# Reading side-chain substitutions in a phosphoesterase minibinder

The target is a phosphoesterase from Bacillota.

Target sequence: MKMKKIVVMSDSHGYHQMINRVKELEPDGDYYVHCGDSEAETYMMQDWLCVKGNNDWYSDFPNQIKFKVEDLNFLVAHGHRFGYMDRETSMIYTLQEANYDVLLSGHTHVPMYKEVDGYTLINPGSTTLPRGGSNRSYCVIYVEGKDLKVEFKNLDDF

Starting binder sequence: SVAEAIDSLAEGVRDAMAISPSDPAHPILADIIRARHARLLAAMEAGGSPREDIDLLRYGFNLDKPASEEAYRLLAVLRARQ

Computed backbone of the complex, before any changes:
């Protein structure tokens, strides 16, 4: 019995070597997600579920991606269009309106894991420019049925 | 758009100006600024921007000291022409 593995990174900001590095560190992922501000060409991200961030102005990335893993529905959006006030509330309303379970987002450069009323909010942080005293990071999500476990990885540990 | 690319580059310059040059993040921001500068040049050429604007960005922007008031002011001039 094998859990599905989702590798999630964000906000790499043109350091494409970090995208390759995460793939090397996690070669057995079932899904690879980039939550935006890759500043990459579209062809560089063809193996990734990659959304458009506020600094991805000339790429063909979609503004959001929806996909299902096991019994959980995931929504990916960079999050630059959520308001600064009531940001969490806006995220939950987005999931409620879509009838989706998990939001994968970026933009803040700060890792986040939060469960509210059966909804899950996850931000992997930034592989390149962490904020809020965090480390350069990504995360790995393991899914089995409706069960979800998140492991945050610290790239500063090399 | 060219305007969005200018805004992106200006954001990087402002962020780098706000931290000490000795901050470990400073060389990372400098590399980001250099990459955004190259992307803006490409966008201006592809979009048919006036030669004088392209030359201002190419020759007037100091890539060796990108975190400067001069760099920021140059981008404000280009932005106003959009």
């Amino acid at each position: 019995m094998k859990m599905k593995k989702i590798v999630v990174m964000s906000d790499s900001h043109g350091y494409h070597q970090m995208i390759n590095r995460v793939k090397e560190l996690e070669p057995d992922g079932d899904y690879y997600v980039h939550c935006g501000d890759s500043e990459a060409e579209t062809y560089m991200m063809q193996d990734w579920l990659c959304v458009k961030g506020n600094n991805d102005w000339y790429s063909d990335f979609p503004n959001q991606i929806k996909f299902k893993v096991e019994d959980l529905n995931f929504l990916v959006a960079h999050g630059h269009r959520f308001g600064y006030m009531d940001r969490e509330t806006s995220m939950i309303y987005t999931l409620q309106e879509a009838n989706y379970d998990v939001l994968l987002s970026g933009h803040t450069h700060v890792p986040m894991y939060k469960e509210v009323d059966g909804y899950t909010l996850i931000n992997p942080g930034s592989t390149t420019l962490p904020r809020g005293g965090s480390n350069r990071s990504y995360c790995v999500i393991y899914v089995e049925g409706k069960d979800l476990k998140v492991e945050f990885k610290n790239l500063d540990d090399f | 758009s060219v305007a969005e690319a200018i805004d992106s580059l200006a954001e990087g310059v402002r962020d780098a100006m706000a931290i000490s040059p000795s901050d470990p993040a400073h060389p990372i921001l400098a590399d980001i600024i250099r990459a955004r500068h190259a992307r803006l040049l490409a966008a201006m050429e592809a979009g048919g921007s006036p030669r004088e604007d392209i030359d201002l960005l190419r020759y007037g922007f100091n890539l060796d000291k990108p975190a400067s008031e001069e760099a920021y002011r140059l981008l404000a001039v280009l932005r106003a022409r959009q």

Every structure and effect on binding described here comes from computation, not from experiment.

## Round 1: glutamate in place of Asp64

The binder's Asp64 lies in a loop and makes no lasting contact with the target. True or false: with glutamate here, predicted binding falls below that of the starting design.

Prediction: False; it binds about as well. Glutamate keeps the charge and, though longer, also finds no steady partner. The starting design remains the running best.

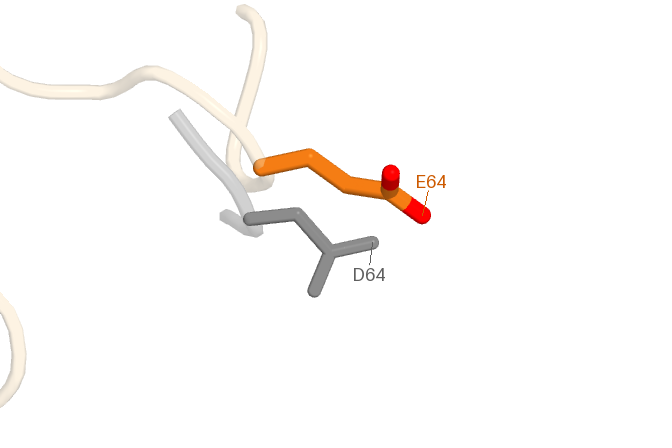
Glutamate (orange) in place of Asp64 (gray), with no target residue (blue in other close-ups) near enough to draw. The close-ups each come from a single predicted structure, whose polar contacts are dashed; only those that persist from model to model count as bonds in the text.

## Round 2: phenylalanine in place of Ile32

Ile32, on the binder's second helix, rests against the target's Leu129. Does phenylalanine strengthen or weaken the modelled complex?

Prediction: Weakens it. No reliable bound arrangement emerges, so the new contacts are unknown. Both side chains are hydrophobic, but the rigid ring may need more room than the site offers.

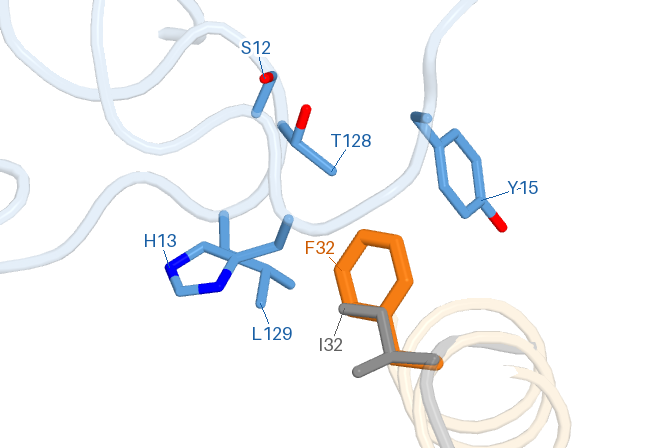
Phenylalanine in place of Ile32, overlaid on the earlier pose beside target Ser12, His13, Tyr15, Thr128 and Leu129.

## Round 3: leucine in place of Arg39

The binder's Arg39, on helix 2, forms a salt bridge with target Glu39 and lies against target Trp57 and Tyr58. True or false: the leucine variant is expected to outperform the running best.

Prediction: False, it would underperform. Its placement on the target is uncertain. Leucine could suit aromatic neighbours, but it lacks arginine's reach and charge, which probably matter here.

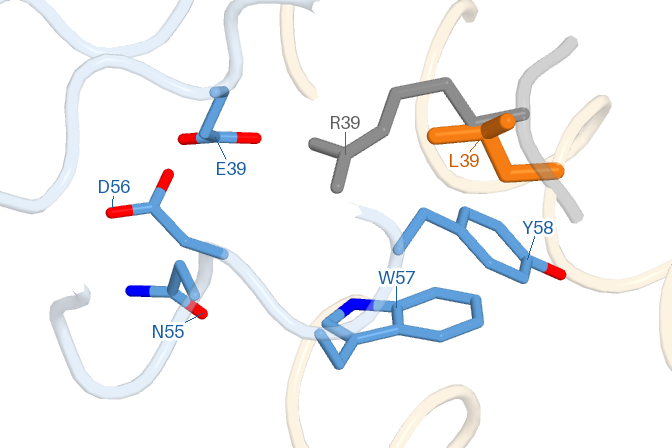
Leucine in place of Arg39, with target Glu39, Trp57 and Tyr58.

## Round 4: tryptophan in place of Ile32

This substitution puts the largest aromatic side chain where the binder's Ile32 meets target Leu129. Does tryptophan favour predicted binding or disfavour it?

Prediction: Disfavours it. As with phenylalanine, the binder cannot be positioned with confidence, which again suggests limited room.

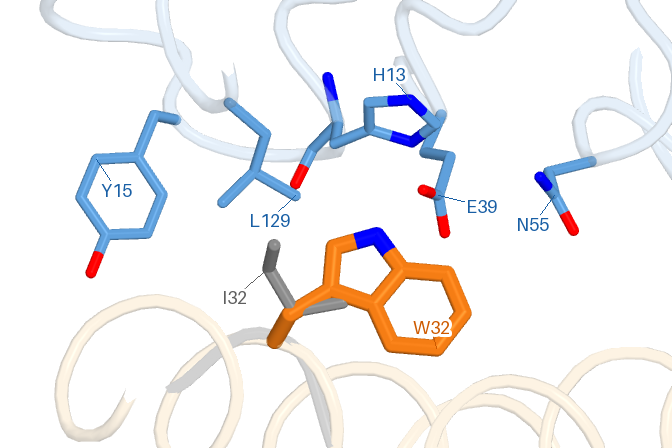
Tryptophan in place of Ile32, overlaid on the earlier pose beside target His13, Tyr15, Glu39, Asn55 and Leu129.

## Round 5: methionine in place of Arg36

On binder helix 2, Arg36 hydrogen-bonds to target His13 and pairs with the charge of target Glu39. True or false: with methionine, the modelled binder no longer binds as well as the running best.

Prediction: True, it binds less well. There is no dependable structure to inspect, but neutral methionine cannot form the salt bridge and is poor at hydrogen bonding, a likely explanation.

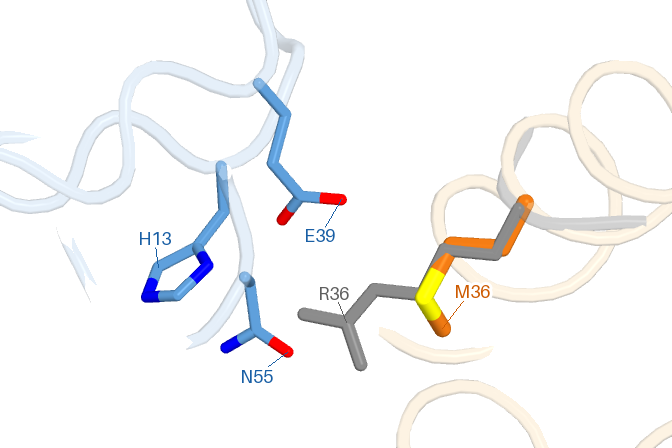
Methionine in place of Arg36, overlaid on the earlier pose beside target His13, Glu39 and Asn55.

## Round 6: tryptophan in place of Ser1

Ser1, in the loop at the binder's amino terminus, only grazes target Trp57. Does tryptophan strengthen or weaken the computed complex?

Prediction: Strengthens it greatly. Trp1 settles against target Trp57 and Tyr58, and the binder's Arg39 gains a salt bridge with target Glu41. The broad indole ring probably covers aromatic surface that serine leaves exposed. This variant becomes the running best.

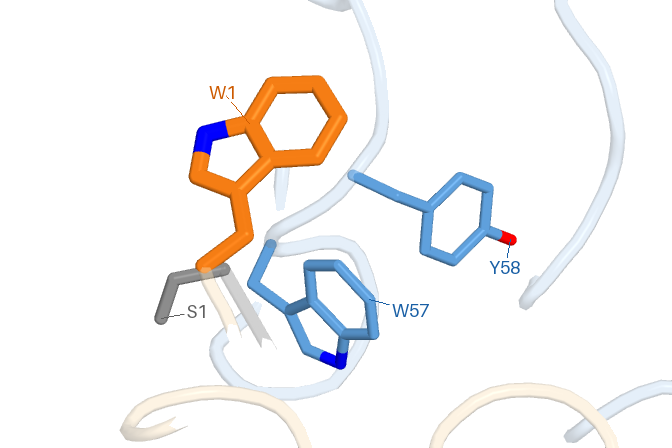
Tryptophan in place of Ser1, with target Trp57 and Tyr58.

## Round 7: aspartate in place of Arg39

The binder's Arg39 now pairs with target Glu41 while leaning on target Trp57 and Tyr58. True or false: the aspartate variant would beat the running best in predicted binding.

Prediction: False, it would fall far behind. No trustworthy binding geometry is found. Aspartate is short and brings a negative charge toward the target's Glu39 and Glu41, so repulsion plausibly replaces attraction.

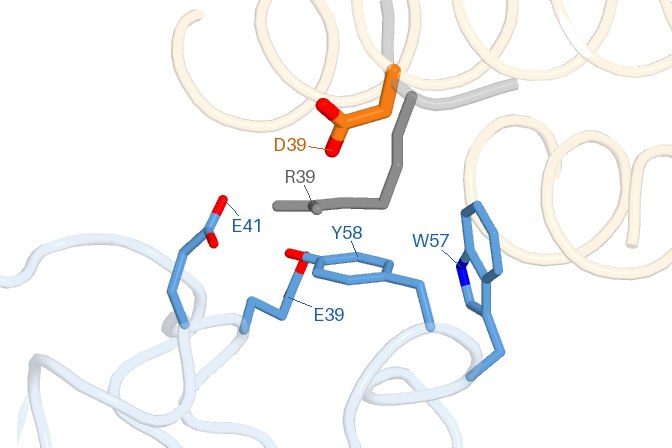
Aspartate in place of Arg39, with target Glu39, Glu41, Trp57 and Tyr58.

## Round 8: alanine in place of Gly47

Gly47 sits in binder helix 2 without a consistent partner on the target. Does alanine favour or disfavour modelled binding?

Prediction: Neither, it seems. Ala47 makes no steady contact either. Alanine generally suits helices better than glycine does, but no binding benefit shows, and Gly47 stays.

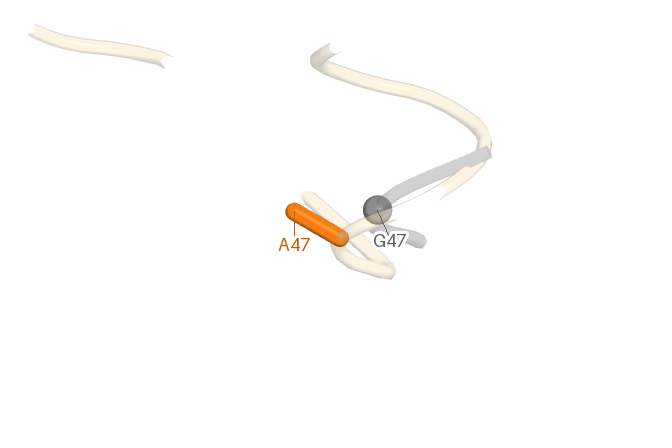
Alanine in place of Gly47, with no target residue close enough to show.

## Round 9: glutamine in place of Ala25

Ala25, on binder helix 2, just brushes target Leu129. True or false: with glutamine, the binder is expected to hold the target less well than the running best does.

Prediction: False; it binds better now. Gln25 lies against target Leu129 and hydrogen-bonds to the backbone of target Pro130. Its length seems to supply packing surface while bringing the amide within reach of that loop. Gln25 joins Trp1 in the running best.

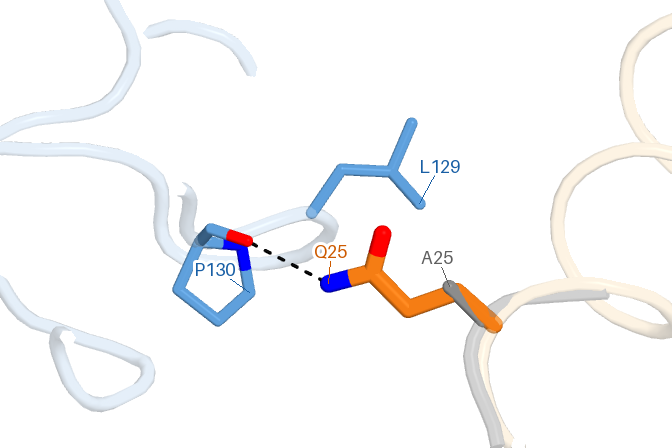
Glutamine in place of Ala25, with target Leu129 and Pro130.

## Round 10: glutamate in place of Ala5

Ala5, on the binder's first helix, sits against target Trp57. Does glutamate strengthen or weaken the predicted complex?

Prediction: Weakens it sharply. Glu5 still contacts Trp57, but the binder's Arg39 leaves that ring and switches its salt bridge from target Glu41 to target Glu39. The larger, charged side chain may disturb the packing around it.

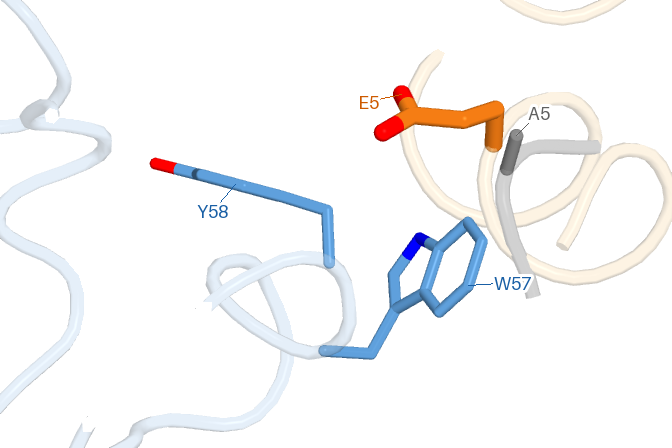
Glutamate in place of Ala5, with target Trp57 and Tyr58.

## Round 11: serine in place of Ala5

Serine adds just a hydroxyl where the binder's Ala5 meets target Trp57. True or false: this variant would outperform the running best in computed binding.

Prediction: False, it would underperform. Ser5 keeps the contact, while the binder's Arg39 gains a hydrogen bond to target Tyr58 and loses its packing against Trp57. Even a small addition may crowd this spot, and the new bond apparently does not compensate.

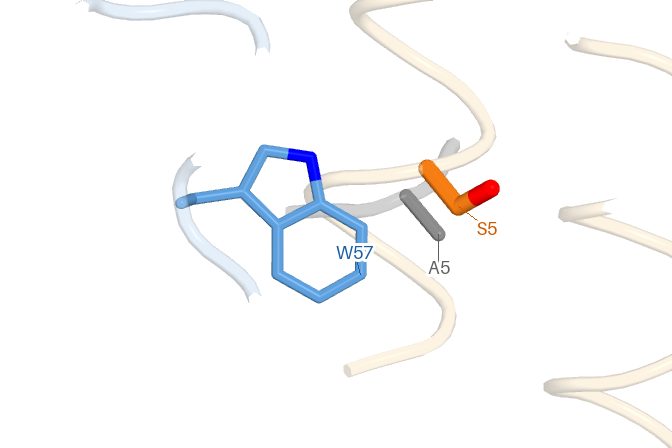
Serine in place of Ala5, with target Trp57.

## Round 12: tyrosine in place of Arg36

In the running best, Arg36 touches target Asn55 as well as bonding with target His13 and Glu39. Is tyrosine expected to favour binding or disfavour it?

Prediction: Disfavours it strongly. How this variant would sit is unresolved. Tyrosine can hydrogen-bond but, like methionine, has no positive charge, which suggests that arginine's charged tip is important.

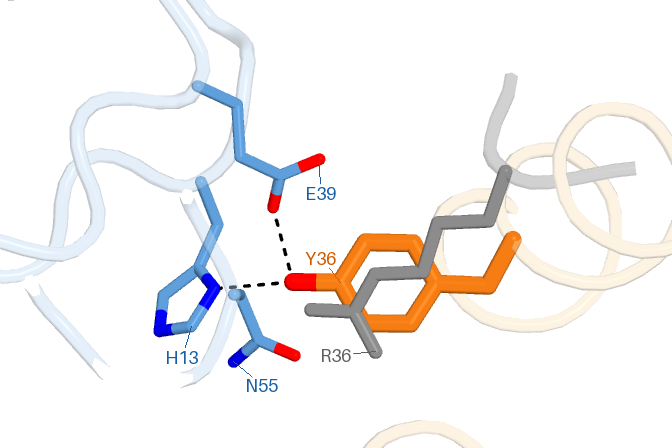
Tyrosine in place of Arg36, with target His13, Glu39 and Asn55.

## Round 13: tyrosine in place of Ala5

This substitution adds an aromatic ring where the binder's Ala5 touches target Trp57. True or false: with tyrosine, predicted binding falls short of the running best.

Prediction: True, it binds far less well. Tyr5 contacts target Trp57 and Tyr58, and binder Arg39 gains hydrogen bonds to Tyr58 and the backbone of target Glu39. However, binder Trp1 loses Tyr58, and binder Glu11 loses its hydrogen bonds to target Asn54 and Asn55. The ring seems to make its contacts at the expense of more useful ones.

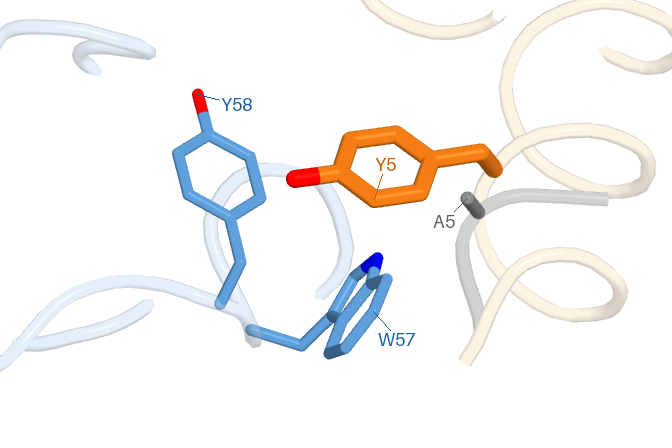
Tyrosine in place of Ala5, with target Trp57 and Tyr58.

## Round 14: glycine in place of Ala5

Glycine removes the methyl group of the binder's Ala5, which rests on target Trp57. Does it strengthen or weaken the modelled complex?

Prediction: Strengthens it. Gly5 hardly reaches Trp57, so contacts alone do not explain the gain. Since all the larger residues tried here fare worse, clearing space may let the target's ring fit more comfortably. Gly5 is carried forward with Trp1 and Gln25.

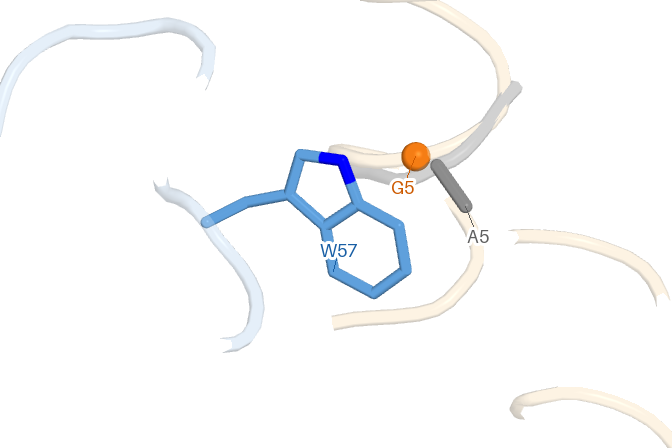
Glycine in place of Ala5, with target Trp57.

## Round 15: valine in place of Arg39

The binder's Arg39 now hydrogen-bonds to the backbone of target Glu39, pairs with target Glu41 and lies along target Trp57 and Tyr58. True or false: the valine variant is predicted to outperform the running best.

Prediction: False, it would bind less well. Val39 keeps only the contact with Trp57, which the binder's Leu40 now also touches. As with leucine in round 3, hydrophobic character seems insufficient to replace a long, positive side chain.

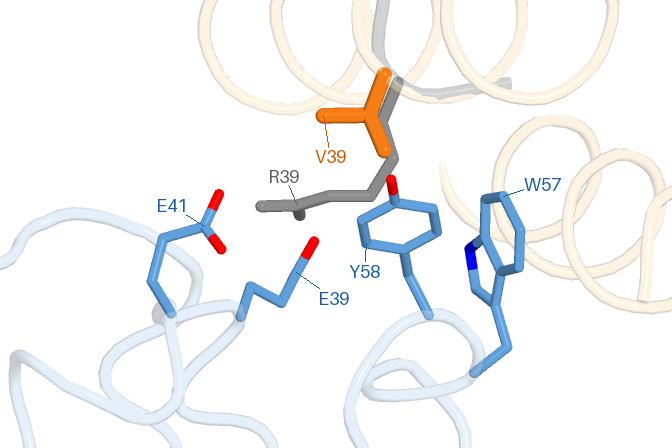
Valine in place of Arg39, with target Glu39, Glu41, Trp57 and Tyr58.

## Round 16: valine in place of Ile32

In the running best, Ile32 nestles against target His13 and Leu129. Does valine, one carbon smaller, favour or disfavour computed binding?

Prediction: Neither, it seems. Val32 makes only glancing contact with target His13, Tyr15, Glu39 and Leu129. The site appears to tolerate a little less bulk more readily than an aromatic ring. Ile32 stays.

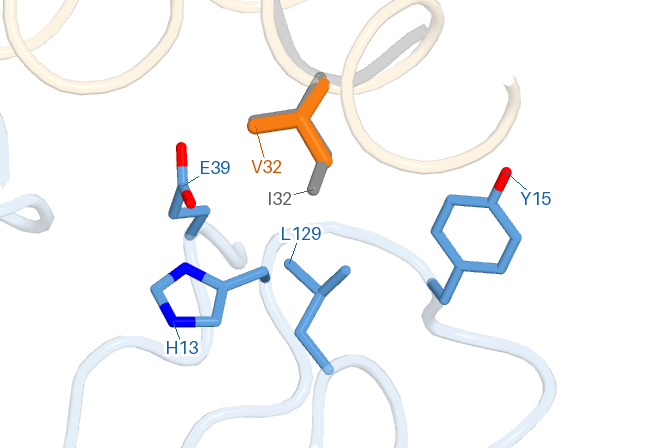
Valine in place of Ile32, with target His13, Tyr15, Glu39 and Leu129.

## The resulting design

The best design overall has tryptophan in place of Ser1, glycine in place of Ala5 and glutamine in place of Ala25. It is predicted to bind far better than the starting design, and its interface is modelled with confidence.

Final sequence: WVAEGIDSLAEGVRDAMAISPSDPQHPILADIIRARHARLLAAMEAGGSPREDIDLLRYGFNLDKPASEEAYRLLAVLRARQ

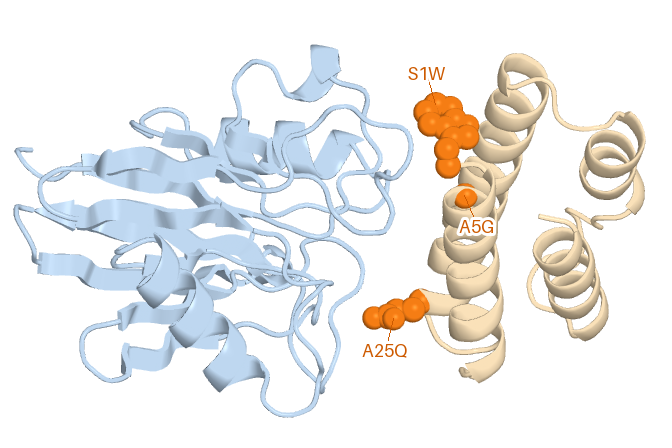
The whole final complex, with the target pale blue, the binder pale orange and the substituted residues as orange spheres.

## What this target wants from a binder

Around the target's Trp57 and Tyr58, the predictions favour a broad aromatic side chain at binder position 1 and glycine at position 5, where anything larger than alanine looks best avoided. The binder's Glu4 and Ala43 also rest against Trp57.

Facing the target's acidic Glu39 and Glu41, they favour arginine at binder positions 36 and 39, where it combines reach, charge, hydrogen bonding and packing. Every neutral replacement tried at either position lowers predicted binding, and aspartate at 39 lowers it greatly.

Near the target's Leu129, they favour glutamine at binder position 25, reaching the backbone of target Pro130, and a compact, branched hydrophobic residue at 32: isoleucine or valine rather than phenylalanine or tryptophan. The binder's Ile28 and Leu29 complete this patch.

Other polar contacts link binder Ser8 to target Asn55, binder Glu11 to target Asn54 and Asn55, binder Asp15 to target Arg131, and binder Asp31 to target Tyr15. No round varies these positions, so their individual contributions to predicted binding remain untested.